A methionine on a helix of the target, a DUF1844 domain-containing protein, lies at the centre of a site that mixes nonpolar and charged side chains. A 77-residue minibinder covers it with four strands and a loop.

Target sequence: MFQDKETETFFTVVHMFQRSAMANLGLLEHPEGGLKFNFSEAKDIIDILRMLQNKTQGNLDASAEAMLKGVISELQMQFMQGPKRKKRMEEEEANMQNVRQTFENPRQAPVEDVSSEE

Starting binder: SIAEVAKKHGLELLWNDEDGFGLFLKSGDKEVSVAVRPDGRVIISDAESDDPDEEVNLNFNYDEESVEKLVEYLKQQ

Predicted starting complex, target first:
Amino acid sequence: MFQDKETETFFTVVHMFQRSAMANLGLLEHPEGGLKFNFSEAKDIIDILRMLQNKTQGNLDASAEAMLKGVISELQMQFMQGPKRKKRMEEEEANMQNVRQTFENPRQAPVEDVSSEE
Amino acid sequence: SIAEVAKKHGLELLWNDEDGFGLFLKSGDKEVSVAVRPDGRVIISDAESDDPDEEVNLNFNYDEESVEKLVEYLKQQ
Repeated sequence: MFQDKETETFFTVVHMFQRSAMANLGLLEHPEGGLKFNFSEAKDIIDILRMLQNKTQGNLDASAEAMLKGVISELQMQFMQGPKRKKRMEEEEANMQNVRQTFENPRQAPVEDVSSEE
Repeated sequence: SIAEVAKKHGLELLWNDEDGFGLFLKSGDKEVSVAVRPDGRVIISDAESDDPDEEVNLNFNYDEESVEKLVEYLKQQ
């Protein structure tokens, strides 16, 4: 809970950037659809939040300062874990593509019959 | 500087928040990420590993010796 309306509105903006960063870290559905990774954009957004932290220094109460620090720290941790998260998603996509290729190129049978599962 | 020592060993220092959070990334490909907590504990995320992220106490002090120790630790499997 925030002490005043302006602080509440400030955190509406902070949470908008938080969600945008998460969408570029594969944690939320991206506005363009699906889960996407753009670490350069995610870093830029985290740095915007760090800029807001610097520019509001001395103007937020202790609870609001702690919350903003927590948002930034969590995003930095998620950024750190992003490459492994992306690698896992790429491996799953490659596995699905291998299944498709096997279906499209029946490789061991000289008979080219259409599969009966039509 | 710790950024220069890290870069010499193929690590890029991305954030150095003196009172909070440090992050090193393996240069150019981001396959290994290394977070340093304020208490000197190190969290290592290796995209080539299916294991959970490793957390180890290296007594990191944000100095060049600590970066050299981190690099030495990362060379071990």

Binder L23, S33, A35, I43 and S45 surround that methionine, target M80. Binder L14 and W15 rest against target K43 and F79, while an acidic binder loop meets target K84 and K87. Every structure and binding outcome here comes from computation, not experiment. Each design modifies the current lead, initially the starting binder, and is compared with it.

## Design 1: Strands 1 and 4

The prediction for L14->Y, W15->V and I44->L is that binding is sharply down. No reliable pose emerges. Binder W15 originally spans target K43, I46, R50, Q76 and F79 and hydrogen-bonds to target D47. Valine offers neither that breadth nor a side-chain donor, a plausible but unisolated cause.

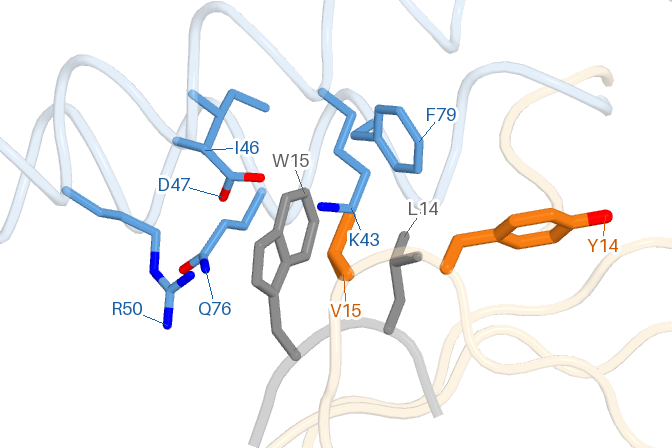
W15->V and L14->Y are overlaid on the earlier pose, with old side chains gray, new ones orange and target residues, including K43, D47 and F79, blue. Only one of the repeated predictions is pictured each time, with dashes for its possible hydrogen bonds; some don't hold up in repeat predictions, and the text doesn't count them.

## Design 2: Two serines and the loop

It would seem that S33->D, S45->D and D51->R leave predicted affinity far lower. The complex cannot be placed with confidence. Both binder serines lie against target M80 in the current lead, so the aspartates may put poorly solvated charges beside a nonpolar side chain.

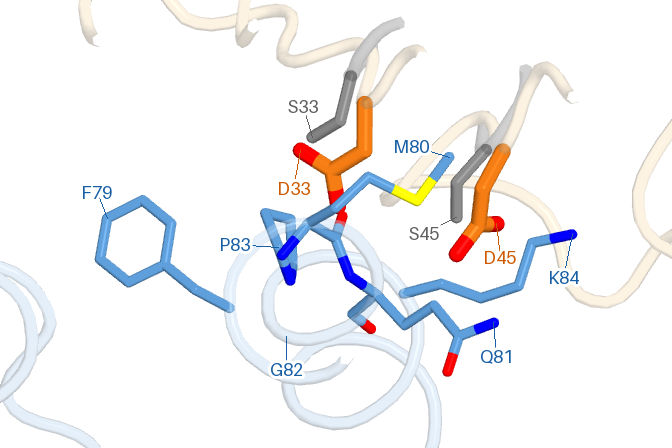
S45->D and S33->D are overlaid on the earlier pose near target M80 and P83.

## Design 3: Position 47

Under A47->K, interaction with the target is expected to be strongly disfavoured. The loop alanine touches target P83 and K84; lysine keeps the former, loses the latter and adds a backbone hydrogen bond to target K87. Binder F21 also loses target M77, and binder L23 and I43 lose target M80, suggesting that the longer side chain unseats the sheet.

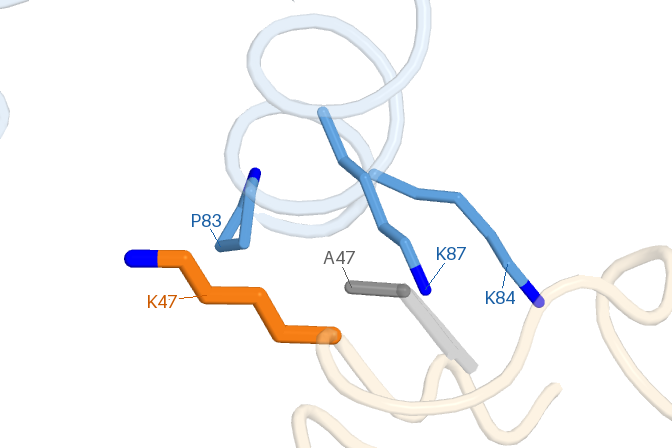
A47->K is shown with target P83, K84 and K87.

## Design 4: Positions 21, 30 and 35

For F21->D, K30->Y and A35->L, the computed call is a large drop in binding. No dependable pose is found. Aspartate removes the ring lying on target Q76 and M77, while leucine may crowd target M80 where alanine fits.

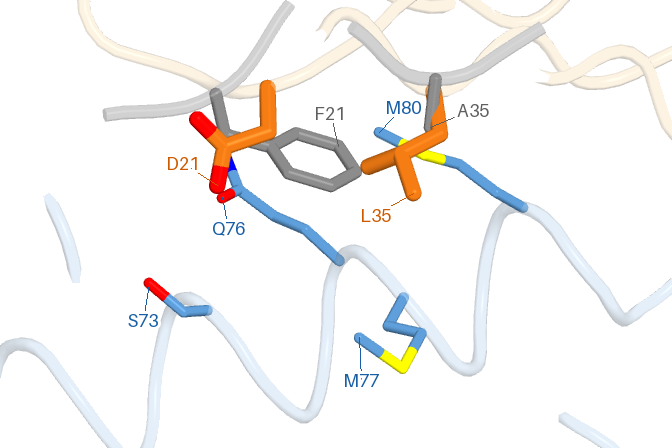
F21->D and A35->L appear beside target Q76, M77 and M80.

## Design 5: Three loop positions

K30->I, A47->E and D51->Q appear to leave modelled affinity much lower. The binder has no convincing placement. A longer residue beside target P83 and K84 echoes design 3, although the other substitutions may contribute.

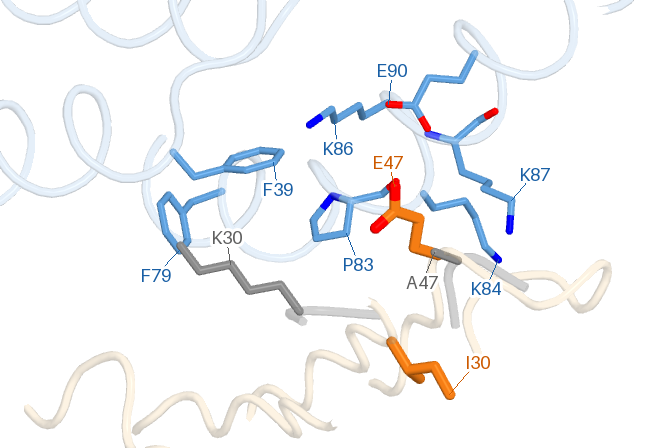
A47->E and K30->I are overlaid on the earlier pose near target F39, P83 and K84.

## Design 6: Positions 17, 33 and 47

With D17->Q, S33->L and A47->E, interaction is predicted to be heavily disfavoured. Binder Q17 keeps the hydrogen bond to target Q76 but forfeits the salt bridge to target R50. Binder L33 touches target M80 without serine's hydrogen bond to its backbone, and binder E47 loses target K84. A new contact between binder D19 and target K69 apparently cannot compensate.

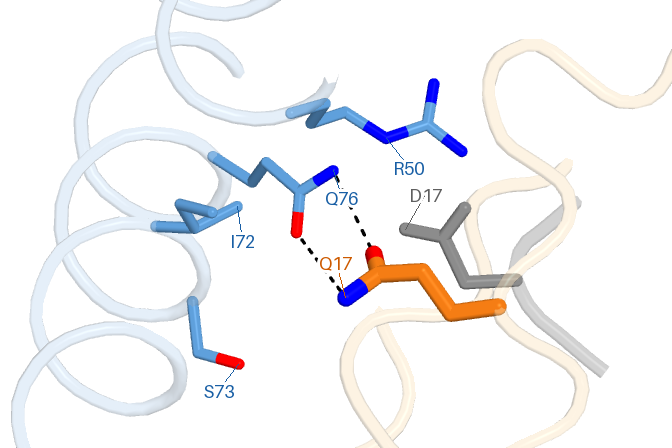
D17->Q is shown with target R50 and Q76.

## Design 7: Across three strands

The forecast for W15->S, F21->N and S33->M is that binding falls steeply. The pose is unresolved. Small polar groups replace the rings covering target I46, Q76, M77 and F79, and methionine lacks the hydroxyl that bonds to target M80, so several losses probably combine.

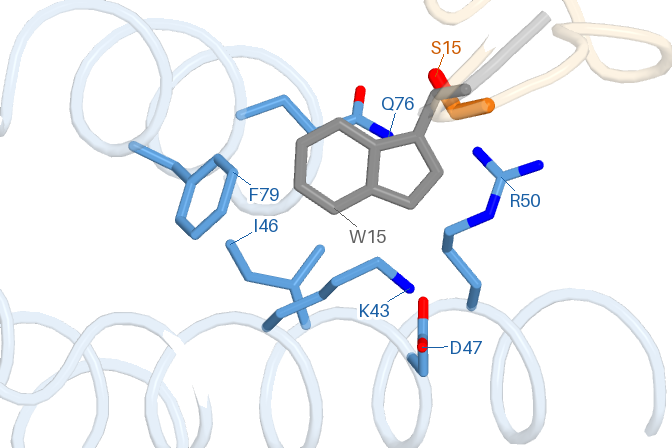
W15->S appears with target I46, D47, R50 and F79.

## Design 8: Position 30

It would seem that K30->T leaves predicted affinity about where it was. The loop lysine has no persistent contact, and threonine only grazes target P83, consistent with little being gained or lost. The substitution is not kept.

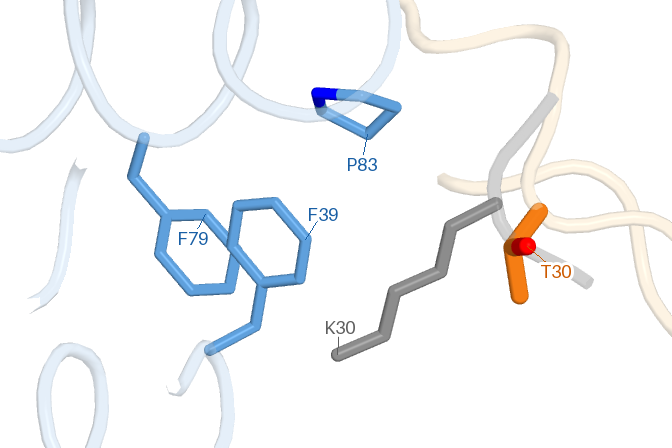
K30->T is shown near target F39, F79 and P83.

## Design 9: Strand 2 and the loop

Under L23->H, L25->R and E48->W, modelled interaction is strongly disfavoured. The binder adopts a different pose, with its H23 on target Q76 instead of F79 and M80, and its R25 near the like charge of target R50. Binder W48 trades the salt bridge with target K87 for target K43, I46 and F79, perhaps competing for the patch that binder W15 normally occupies.

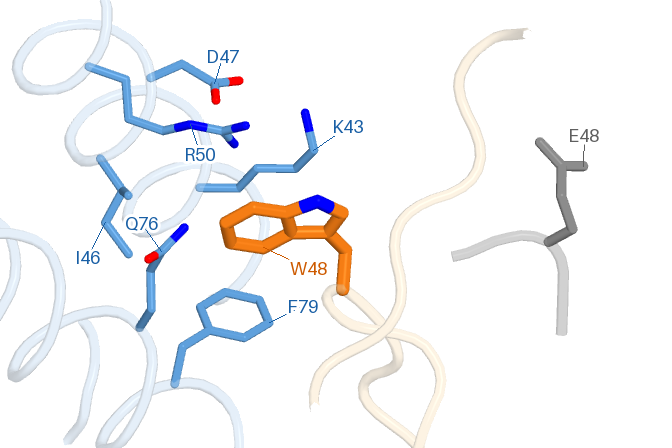
E48->W is shown near target K43, I46 and F79, with the old binder overlaid on the new pose.

## Design 10: Strands 2 and 4

The prediction for F21->L, I44->F and D46->E is that binding is far down. No trustworthy pose results. Leucine may cover target Q76 and M77 less well than phenylalanine. Binder I44 and D46 have little or no target contact beforehand, so contacts do not explain any part they play.

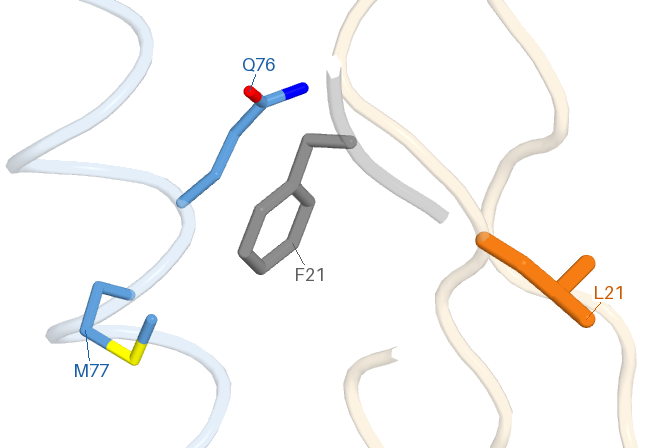
F21->L is overlaid on the earlier pose beside target Q76 and M77.

## Design 11: Positions 21, 30 and 47

F21->Q, K30->F and A47->S appear to leave computed affinity higher. Binder Q21 lies against target K69 rather than Q76 and M77, and binder F24 picks up target Q76. Binder F30 has no consistent contact here, and binder S47 retains target P83. Binder L23 and S45 lose target M80, so the gain may reflect a resettled sheet. All three substitutions enter the current lead.

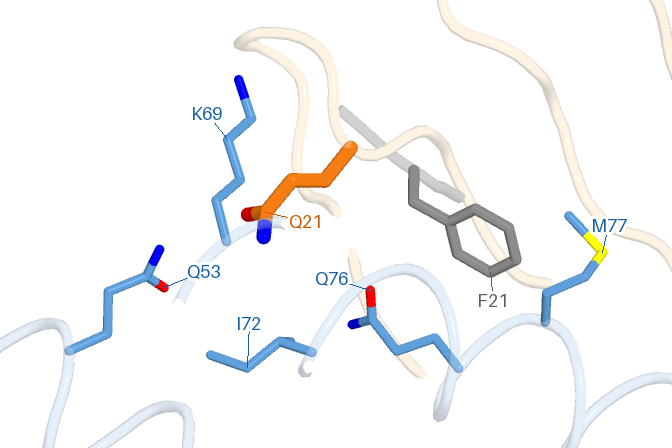
F21->Q is shown with target K69, Q76 and M77.

## Design 12: Alanine at position 47

Under the reversion S47->A, interaction is expected to be essentially unaffected. Either small residue rests on target P83. The preceding gain therefore probably comes from F21->Q, K30->F or both. The current lead keeps serine.

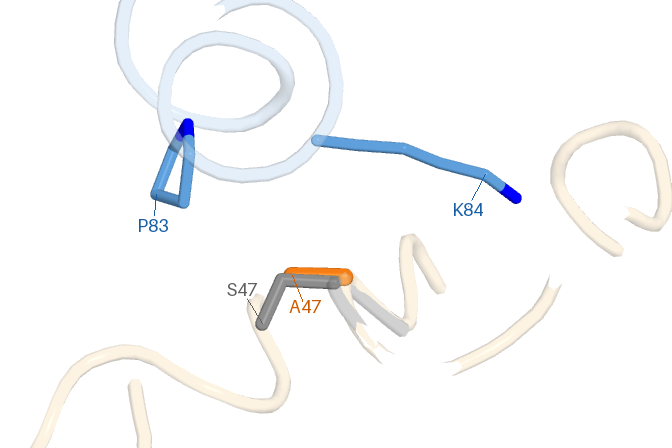
S47->A appears beside target P83 and K84.

## Design 13: Strands 2 and 3

For K26->E, S33->I and A35->L, the computed call is much weaker binding. No pose is well supported. Isoleucine cannot reproduce serine's hydrogen bond to the target M80 backbone, and leucine may be too bulky where binder A35 meets target M77. Binder K26 has no regular contact to lose.

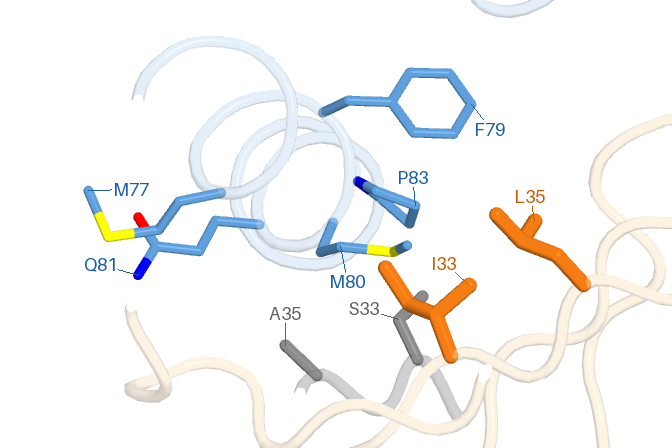
S33->I and A35->L are shown with target M77 and M80.

## Design 14: Positions 14, 46 and 47

It would seem that L14->D, D46->E and S47->Q leave predicted affinity far lower. The binder's placement is uncertain. Aspartate is a poor chemical match for leucine's position against target F79 and M80, and glutamine again lengthens the side chain beside target P83. Either could account for the loss.

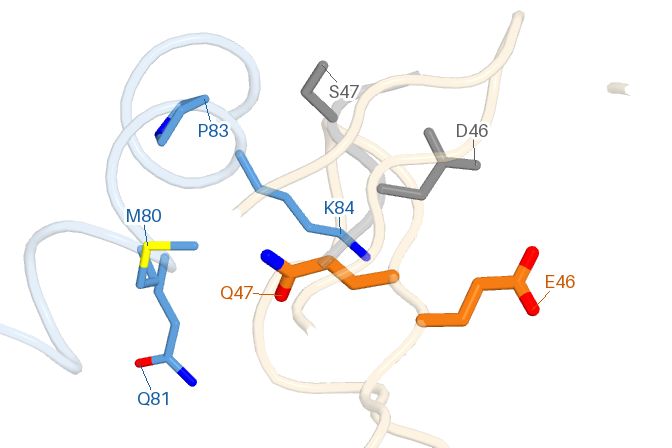
S47->Q and D46->E are overlaid on the earlier pose near target P83 and K84.

## Design 15: Strands 1 and 3

With D17->E, S33->I and V34->K, interaction is predicted to be disfavoured. Binder E17 preserves the links to target R50 and Q76, which points to strand 3 as the likelier cause. There, binder I33 loses the hydrogen bond and only skims target M80, while binder K34 meets target M77 as binder A35 and I43 lose it.

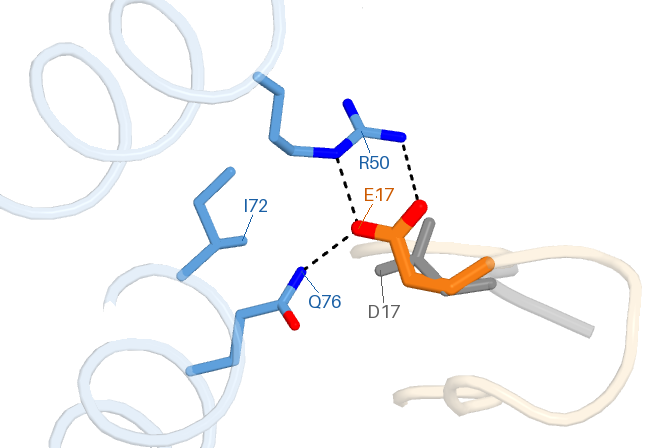
D17->E appears with target R50, I72 and Q76.

## Design 16: Position 19

The prediction for D19->Q is that binding is up. The loop aspartate makes a backbone hydrogen bond to target K69, whereas glutamine hardly reaches that residue. The contacts do not explain the gain, though removing a charge from an acidic stretch of the binder might help. The substitution joins the current lead.

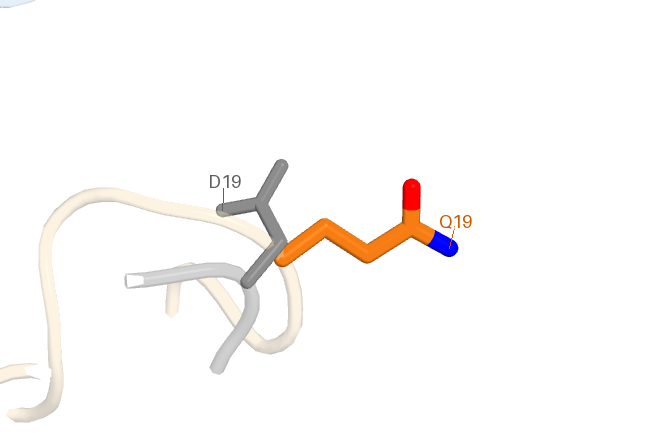
D19->Q is shown with no target residue close enough to draw.

## Design 17: Position 37

R37->Y appears to leave modelled affinity about unchanged. Both side chains on strand 3 lie against target M77, suggesting that arginine's aliphatic stem and tyrosine's ring serve similarly, although binder A35 loses its contact with that methionine. The substitution is not carried forward.

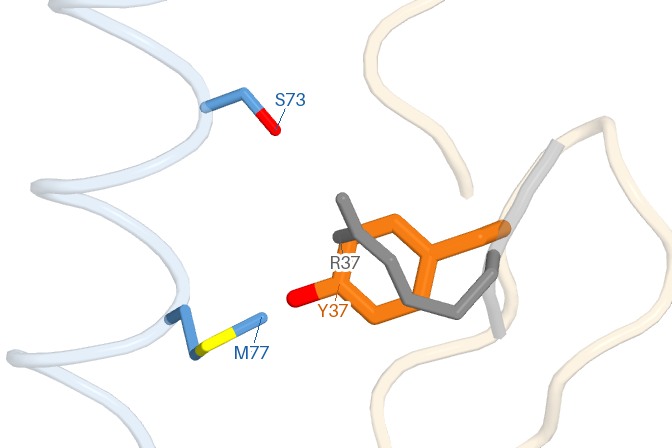
R37->Y is shown with target S73 and M77.

## The resulting binder

Design 16 is the best overall, carrying D19->Q, F21->Q, K30->F and A47->S. It is predicted to bind far better than the starting binder, with a confidently modelled interface.

Final binder: SIAEVAKKHGLELLWNDEQGQGLFLKSGDFEVSVAVRPDGRVIISDSESDDPDEEVNLNFNYDEESVEKLVEYLKQQ

In this complex, binder Q21 hydrogen-bonds to the backbone of target K69, and binder F24 covers target Q76 and M77. Binder F30 lies against target F39, F79 and P83, contacts that are not steady in design 11.

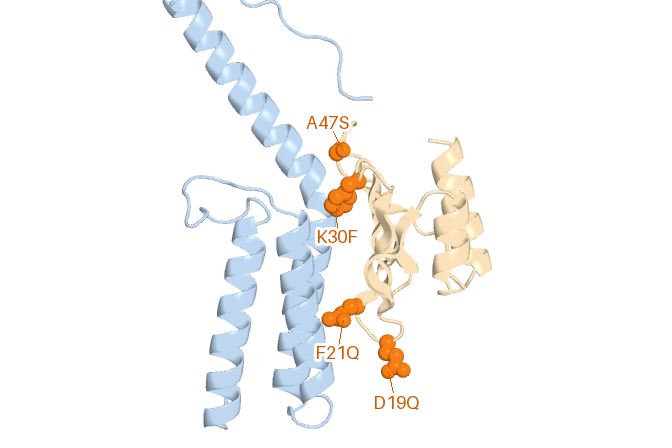
The final complex has the target in pale blue and the binder in pale orange, with side chains that differ from the start as orange spheres.

## What the target wants

The predictions favour a sheet that fits closely over target M77, F79 and M80. On strand 1, that means nonpolar binder L14 and a broad aromatic donor, binder W15, reaching target D47. Near target M80, they favour small residues: binder S33, with its hydrogen bond to the target backbone, and binder A35. These preferences are inferred from contacts and combined substitutions.

Single substitutions support alanine or serine at binder position 47, beside target P83, and glutamine over aspartate at binder position 19. Binder Q21 and F30 are favoured together, with their shares unresolved. Acidic binder E48 and D53 complement target K87 and K84, while binder position 37 accepts arginine or tyrosine.

The predictions argue against shrinking binder W15, adding charge or bulk around the target methionines, and placing a long side chain at binder position 47.